Scientist: The target is a DUF559 domain-containing protein: MQNNPFAREMRSDPTPAEREFWTLLLPFRENGWHIRRQAPIGSFVVDFVCKRIGVIFEIDGETHYIDGAAEKDAARTAYLASRGYRVVRFTNDEVLRESDGVYWELMDLFGDPAEGWAVPENWQK

The starting nanobody, numbered sequentially, is: QVQLQESGGGLVQAGGSLRLSCAVSGITSRIQYMYWYRQAPGKQRELVAIINERGNTRYADSAKGRFTISRDNTKNTVYLQMDNLKPEDTAVYYCNARTYTYRYWGQGTQVTVSS

Predicted complex (target, then binder):
């Protein structure tokens, strides 16, 4: 069995924003959504992935700009898209300071956990 | 050059209505979410409402039943219909447009509700 040393290393030392995002995911994970941290996809290691709906979340701790991040990671994003994943990016500040908006985007993707589990109808189209 | 322009704010008496608009220009990507936020003087900015590309909406508890968010995807415009306004709704209202990768903010429009 081949271990991915980058995945192991990153899982042992999450940033504050990655810890907060994992906490924001808790109601959805308790509703049965399977989300992996520091998951290898091809040659890349992604911060979070839900394979069931093909979504990768990236918490961008390396830039302090919202503008321009896509050009920096365009090849990575294009590769992940070719594998059936859309990449949703949040900055550290969005997760730590604007978490209500982040949580509402998560509810749009996964459904409101207070209303029980169900894939929202708009995801099946 | 992406620009968000809010309009429709102003002074209104309690119990009245206003309709805010926010037009987005200069964007070539699909806009996944459009938001309204508000910030009263001396307070933290708070989320009011969100609408996704398909028209599904969510509201903060303070807005439920009184405010309605809607969007016109052909004009890249989001609206906030505010009914039964209260003095505590007084704030600068900001629109926000989000693609999966980027978030863009407007400059805000003042709403003042007099008692």
């Amino acid at each position: 069995m081949q271990n991915n040393p980058f995945a192991r290393e990153m899982r042992s030392d999450p940033t504050p924003a990655e810890r907060e995002f994992w906490t924001l995911l808790l109601p959805f994970r308790e509703n049965g959504w399977h989300i992996r941290r520091q998951a290898p996809i091809g040659s890349f290691v992604v911060d979070f992935v839900c394979k069931r709906i093909g979504v990768i979340f990236e918490i961008d701790g390396e830039t302090h700009y919202i503008d321009g991040a896509a050009e920096k990671d365009a090849a990575r994003t294009a590769y992940l898209a070719s594998r059936g994943y859309r990449v949703v990016r949040f900055t550290n500040d969005e997760v730590l300071r604007e978490s209500d908006g982040v949580y509402w985007e998560l509810m749009d993707l996964f459904g409101d956990p207070a209303e029980g589990w169900a894939v929202p109808e708009n995801w099946q189209k | 050059q992406v620009q968000l322009q809010e309009s429709g704010g102003g002074l209104v008496q309690a119990g009245g209505s206003l309709r805010l608009s926010c037009a987005v220009s200069g964007i070539t990507s699909r806009i996944q979410y459009m938001y309204w936020y508000r910030q009263a003087p001396g307070k933290q900015r708070e989320l009011v409402a969100i609408i996704n590309e398909r028209g599904n909406t969510r509201y903060a508890d303070s807005a439920k039943g009184r405010f309605t968010i809607s969007r016109d995807n052909t004009k890249n415009t989001v609206y906030l219909q505010m009914d039964n306004l209260k003095p505590e709704d007084t704030a600068v209202y900001y629109c926000n447009a989000r693609t999966y990768t980027y978030r863009y903010w407007g400059q805000g429009t003042q709403v003042t509700v007099s008692s």

Colleague: All structures and binding changes here are computer predictions, not laboratory measurements.

Scientist: What does Y33F/N56S do to the nanobody?

Colleague: It underperforms badly in silico. Tyr33 in CDR1 lay against the target's Glu105 and Asp108, hydrogen bonding to the latter, while Asn56 had no stable contact. Phenylalanine lacks that hydroxyl, but the mutant cannot be placed reliably, so the cause is unclear. The starting design remains our baseline.

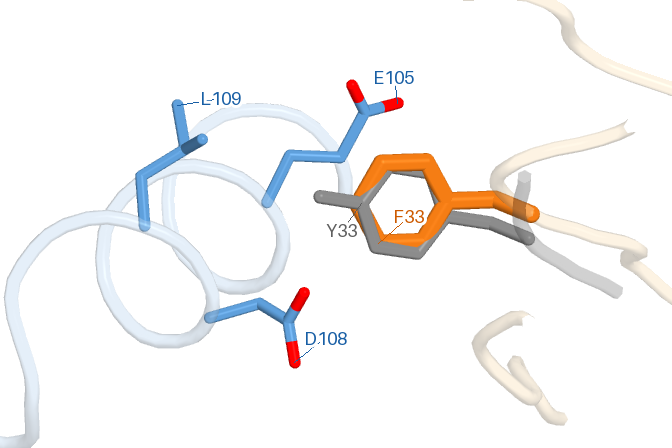
Y33F near the target's Glu105, Asp108 and Leu109, with the old side chain gray, the new orange and the target blue. Dashes in these pictures mark polar contacts in a single prediction; the text goes by what most predictions agree on, which may be fewer bonds.

Scientist: And Y33N/R58Y/R103K?

Colleague: That is predicted to bind better and becomes the baseline. Asn33 hydrogen bonds to the target's Glu105. In CDR2, Tyr58 gives up arginine's salt bridge to target Asp112 but covers target Asp100, Gly101 and Trp104, a helical surface that may suit a flat ring. Lys103 preserves the salt bridge to target Glu94. The nanobody also repositions, so credit is hard to assign.

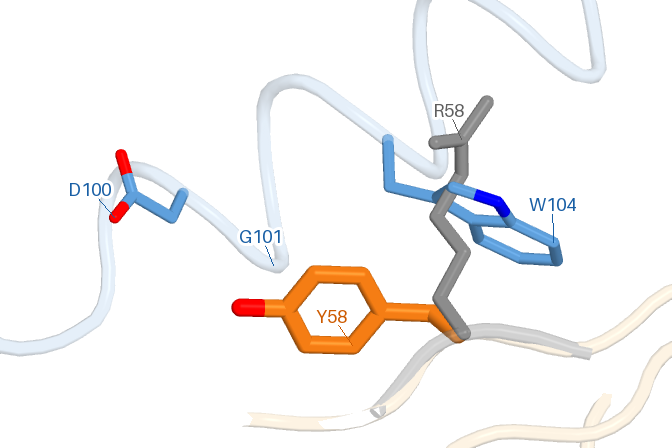
R58Y by target Asp100, Gly101 and Trp104, with the old binder overlaid on the new pose.

Scientist: What about R98K/Y100D in CDR3?

Colleague: The pair outperforms the baseline in silico and is carried forward. Lys98 retains a hydrogen bond to the target's Arg89 backbone and pairs with both Glu94 and Glu105, where arginine reached only Glu105. The binder's Asp100 leaves target Arg86 for Thr77 and adds a backbone hydrogen bond to Arg89. Either gain could matter.

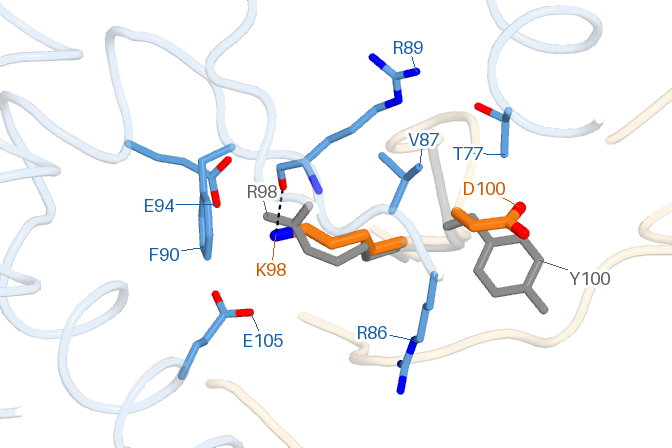
R98K/Y100D among target residues including Thr77, Arg89, Glu94 and Glu105.

Scientist: How does N52G/D100L/T101I fare?

Colleague: It is computed to be strongly unfavorable. Gly52 has no side chain to hydrogen bond with the target's Asp108. Leu100 meets target Arg86 and Val87 but drops the backbone bond to Arg89, and Lys98 loses target Glu94. Ile101 adds contact with target Ala74, though extra nonpolar packing apparently cannot offset the polar losses.

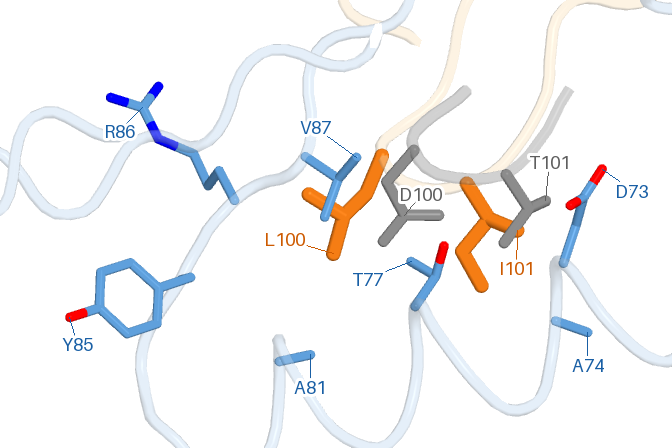
D100L/T101I near target Ala74, Thr77, Arg86 and Val87.

Scientist: And S29A/N33F?

Colleague: Predicted binding improves, making this the baseline. Residue 29 has no persistent contact either way. Phe33 trades a hydrogen bond for packing against the target's Glu105 and Asp108. The pose changes, letting framework Tyr37 and Arg45 engage target Glu98, and binder Asp100 now pairs with target Arg86. Phe33 also appeared in the first mutant, so its value probably depends on the surrounding sequence.

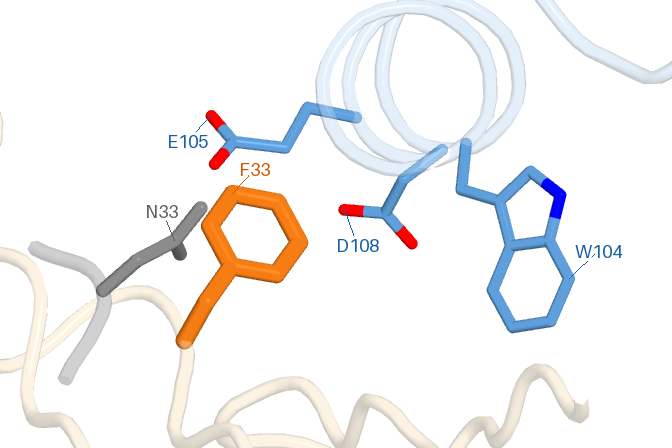
N33F beside target Trp104, Glu105 and Asp108.

Scientist: What happens with F33H/D100Q?

Colleague: It is predicted to bind much worse. His33 hydrogen bonds to the target's Asp108 but leaves Glu105. Neutral Gln100 forfeits the salt bridge to target Arg86 and the backbone pairing with Arg89, suggesting that aspartate helps hold CDR3 against that strand. The framework also lets go of target Glu98.

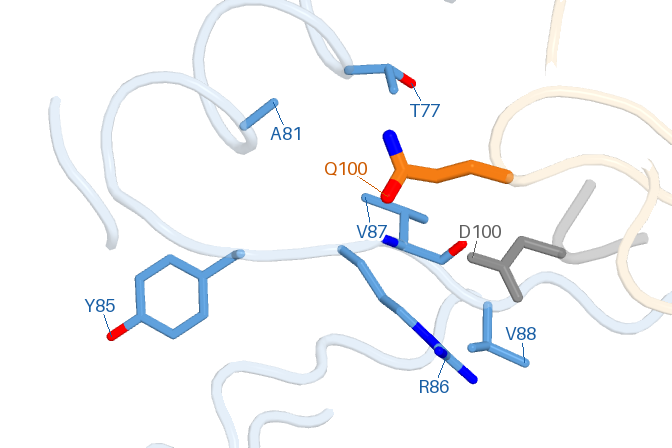
D100Q near target Thr77, Arg86, Val87 and Val88.

Scientist: And Q32Y/K103P?

Colleague: This underperforms by a wide margin in silico. Tyr32 rests on the target's Arg86, which glutamine only grazed. Pro103 touches target Tyr65 but cannot replace lysine's salt bridges to Glu94 and Glu98. The altered pose also brings binder Arg30 near target Arg86, where repulsion may add to the cost.

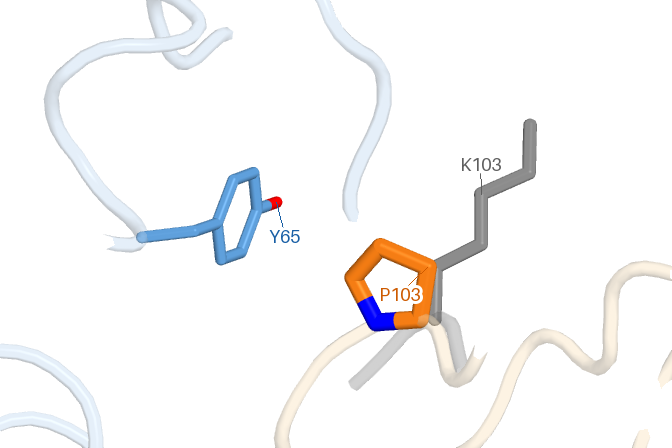
K103P near target Tyr65, with the old binder overlaid on the new pose.

Scientist: What does Q32W/F33R/Y59L give?

Colleague: A large drop in predicted binding. Trp32 lies against the target's Arg86, while residue 59 stays out of contact. Arg33 forms a salt bridge with target Glu105 but also approaches the like-charged Arg86. The nanobody moves, and Tyr37 and Arg45 lose target Glu98. A charge has to suit all its neighbors, which may be the difficulty here.

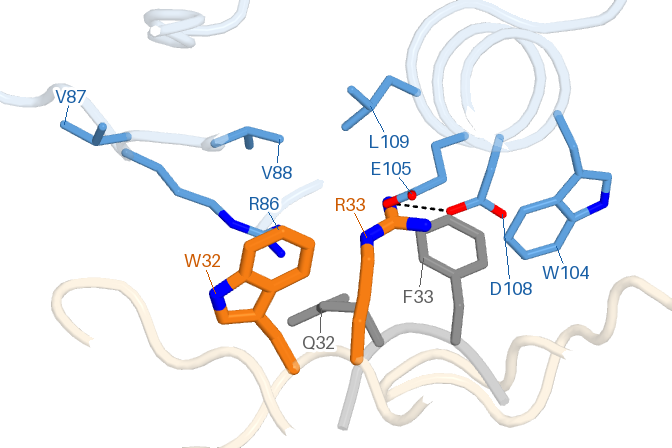
Q32W/F33R among target residues including Arg86, Glu105 and Asp108.

Scientist: How about F33H/Y58N?

Colleague: That is computed to be unfavorable. His33 keeps contact with the target's Glu105 and hydrogen bonds to Asp108, and Asn58 still touches target Trp104. The contacts offer little explanation, though smaller, more polar side chains may cover this helix less well.

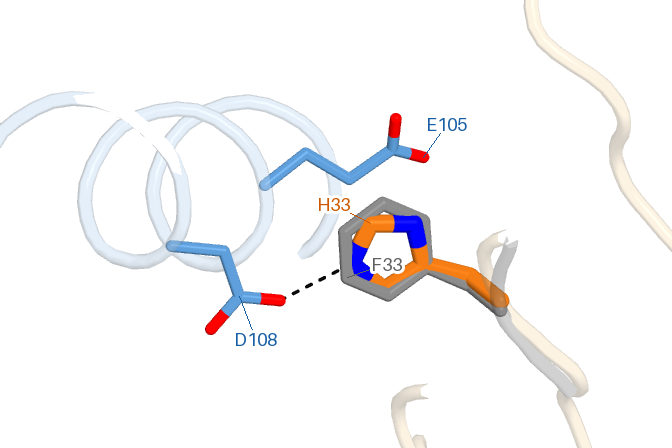
F33H beside target Glu105 and Asp108.

Scientist: And Q32Y/R54S?

Colleague: The prediction is for far weaker binding. Tyr32 again meets the target's Arg86, while Ser54 gives up arginine's salt bridge to target Asp108. As the pose shifts, CDR3 loses its backbone pairing with target Arg89, and Lys98 stops packing against target Phe90 and Glu105. Both Tyr32 mutants are displaced, hinting that the ring fits poorly.

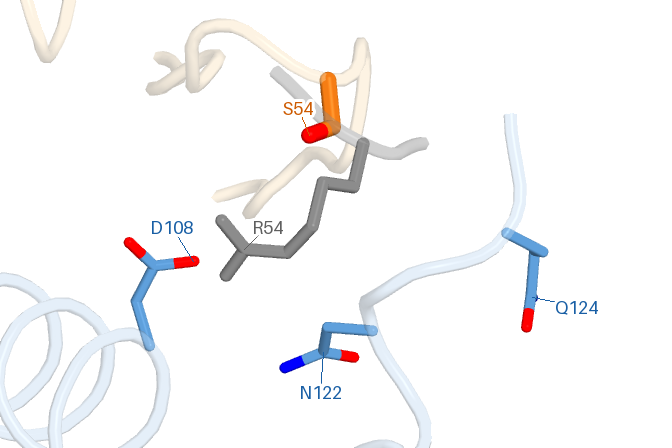
R54S near target Asp108, Asn122 and Gln124.

Scientist: What comes of E53D/N56K/Y58W?

Colleague: It underperforms in silico. Asp53 makes no lasting contact, Lys56 only brushes the target's Trp104, and Trp58 spans target Asp100 and Trp104. In CDR3, Lys98 gains a salt bridge to target Glu94 but loses packing, and Lys103 loses target Glu98. Those distant changes may outweigh the larger ring's coverage.

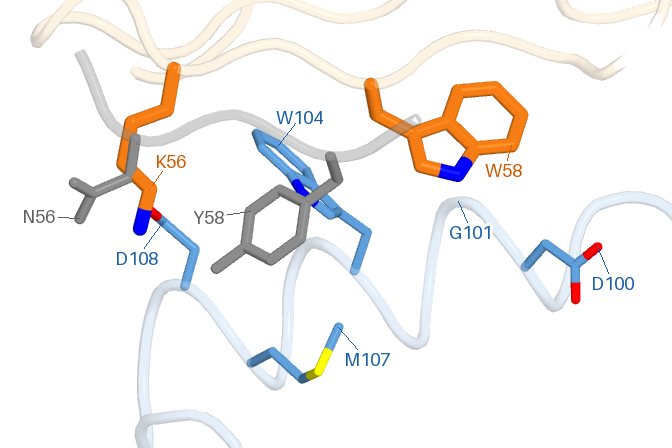
N56K/Y58W near target Asp100, Gly101 and Trp104.

Scientist: And E53Q/R54I?

Colleague: Predicted binding is essentially unchanged, so the baseline stays. Residue 53 remains out of contact, and Ile54 loses the salt bridge to the target's Asp108. That bridge therefore looks dispensable, and its loss alone probably does not explain Q32Y/R54S.

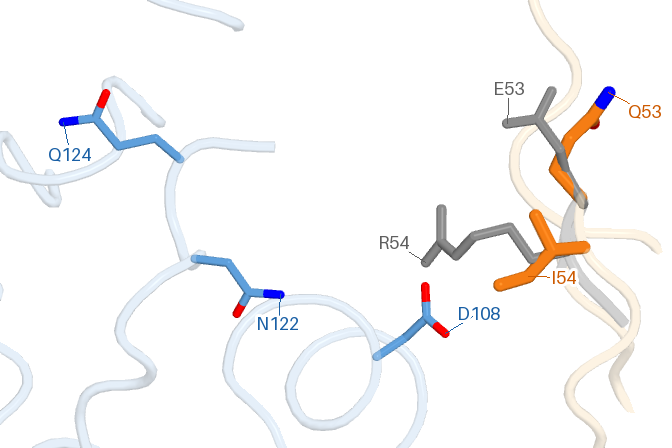
E53Q/R54I near target Asp108, Asn122 and Gln124.

Scientist: What about Y35R/R54H?

Colleague: It is computed to be about neutral and is not adopted. Arg35 replaces tyrosine's hydrogen bond to the target's Glu105 with salt bridges to Glu94 and Glu105. However, His54 loses target Asp108, and in the shifted pose Arg45 loses target Glu98 and Lys98 loses the target's Arg89 backbone. Gains and losses may cancel.

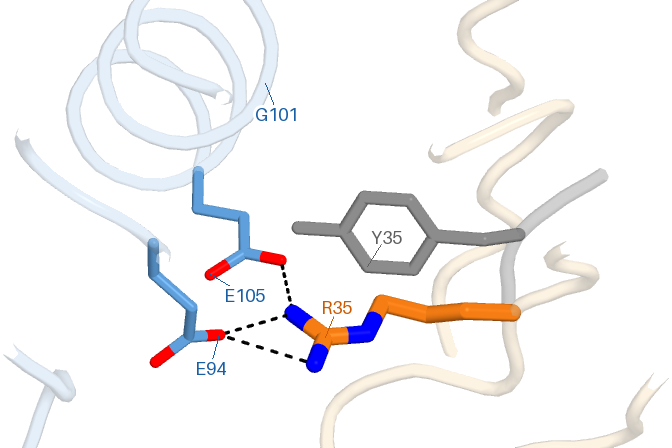
Y35R near target Glu94, Gly101 and Glu105.

Scientist: And R30Q/Q32L/N52D?

Colleague: This is computed to be highly unfavorable. Neither Gln30 nor Leu32 holds a contact. Asp52 puts a negative charge beside the target's Asp108, where asparagine offered a hydrogen bond, so repulsion is plausible. The nanobody shifts and loses its backbone pairing with target Arg89.

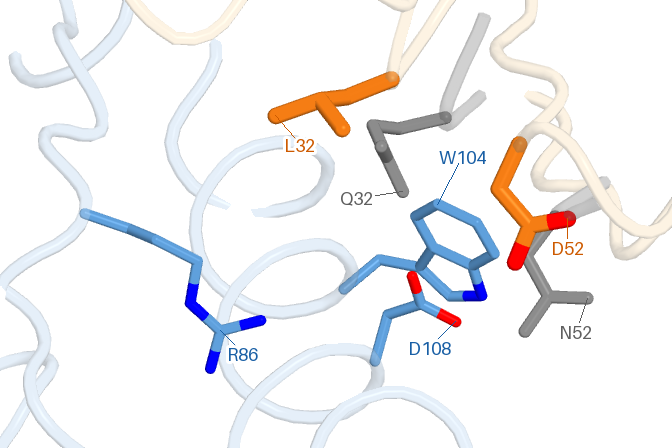
Q32L/N52D with target Arg86, Trp104 and Asp108.

Scientist: How does R30S/Y35H/R54T do?

Colleague: It is predicted to bind worse. Residue 30 stays clear of the target, His35 preserves the hydrogen bond to target Glu105, and Thr54 loses target Asp108. Since that loss was tolerated elsewhere, the reduced grip of Tyr37 and Arg45 on target Glu98 may matter more.

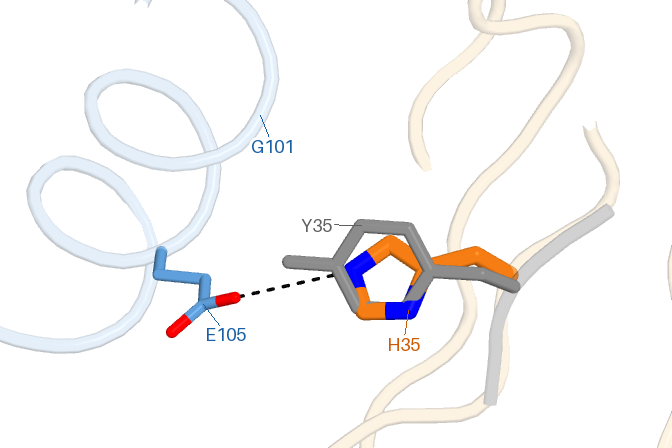
Y35H beside target Gly101 and Glu105.

Scientist: And Q32L/D100L?

Colleague: The mutant underperforms in silico. Leu32 just reaches the target's Leu109 and Asn122. Leu100 packs against target Arg86, Val88 and Trp123, but has neither aspartate's salt bridge nor its backbone pairing. The pose moves and the framework releases target Glu98. Again, hydrophobic contact seems a poor exchange for polar anchoring.

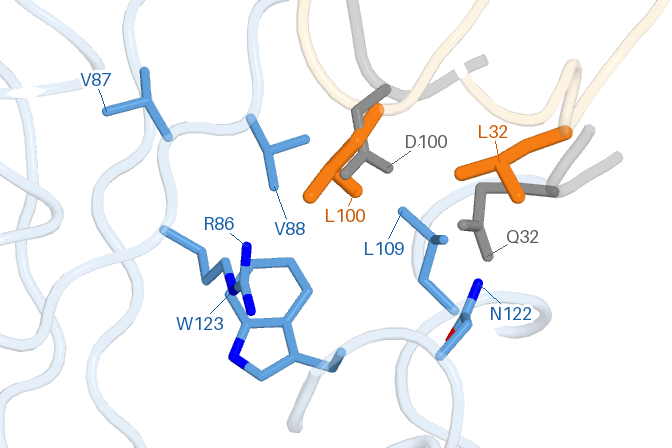
Q32L/D100L among target residues including Arg86, Val88, Leu109 and Trp123.

Scientist: What does N52K/R54F/Y59F do?

Colleague: It is expected to bind far worse. Lys52 forms a salt bridge with the target's Asp108 and touches Trp104, Phe54 loses its link to Asp108, and Phe59 makes no contact. The contacts do not explain so large a drop, though lysine may be too long for asparagine's place.

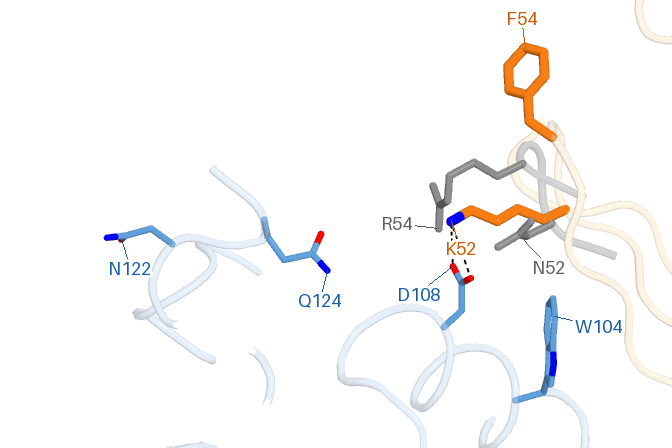
N52K/R54F near target Trp104, Asp108, Asn122 and Gln124.

Scientist: Which design is best overall?

Colleague: The one carrying S29A/N33F/R58Y/R98K/Y100D/R103K. It has a confidently modelled interface and is predicted to bind far better than the start: QVQLQESGGGLVQAGGSLRLSCAVSGITARIQFMYWYRQAPGKQRELVAIINERGNTYYADSAKGRFTISRDNTKNTVYLQMDNLKPEDTAVYYCNAKTDTYKYWGQGTQVTVSS

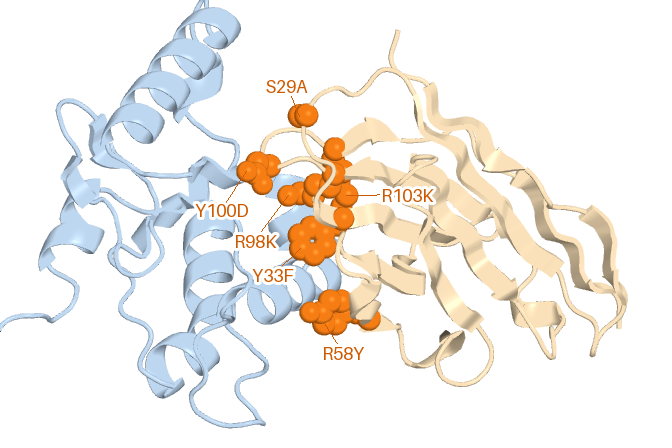
The final complex, with the target pale blue, the binder pale orange and side chains differing from the start as orange spheres.

Scientist: So what does this target want from a binder?

Colleague: The predictions favor positive and hydrogen-bonding side chains facing its acidic surface. Binder Lys98 meets target Glu105, Lys103 meets Glu94 and Glu98, and Tyr35 bonds to Glu105, while framework Tyr37 and Arg45 also hold Glu98. At the target's strand, they favor a short acidic residue at binder position 100, pairing with Arg86 and the Arg89 backbone. Along the helix, they favor aromatic Phe33 over target Glu105 and Asp108, Tyr58 against target Trp104, and small, neutral Asn52 bonding to target Asp108. Binder position 54 appears more forgiving.

They disfavor mutants with glycine or a charge at binder position 52, leucine or glutamine at 100, proline at 103, or large hydrophobic residues at 32, as well as positive charge near target Arg86. Because substitutions always came in groups, these preferences remain inferences.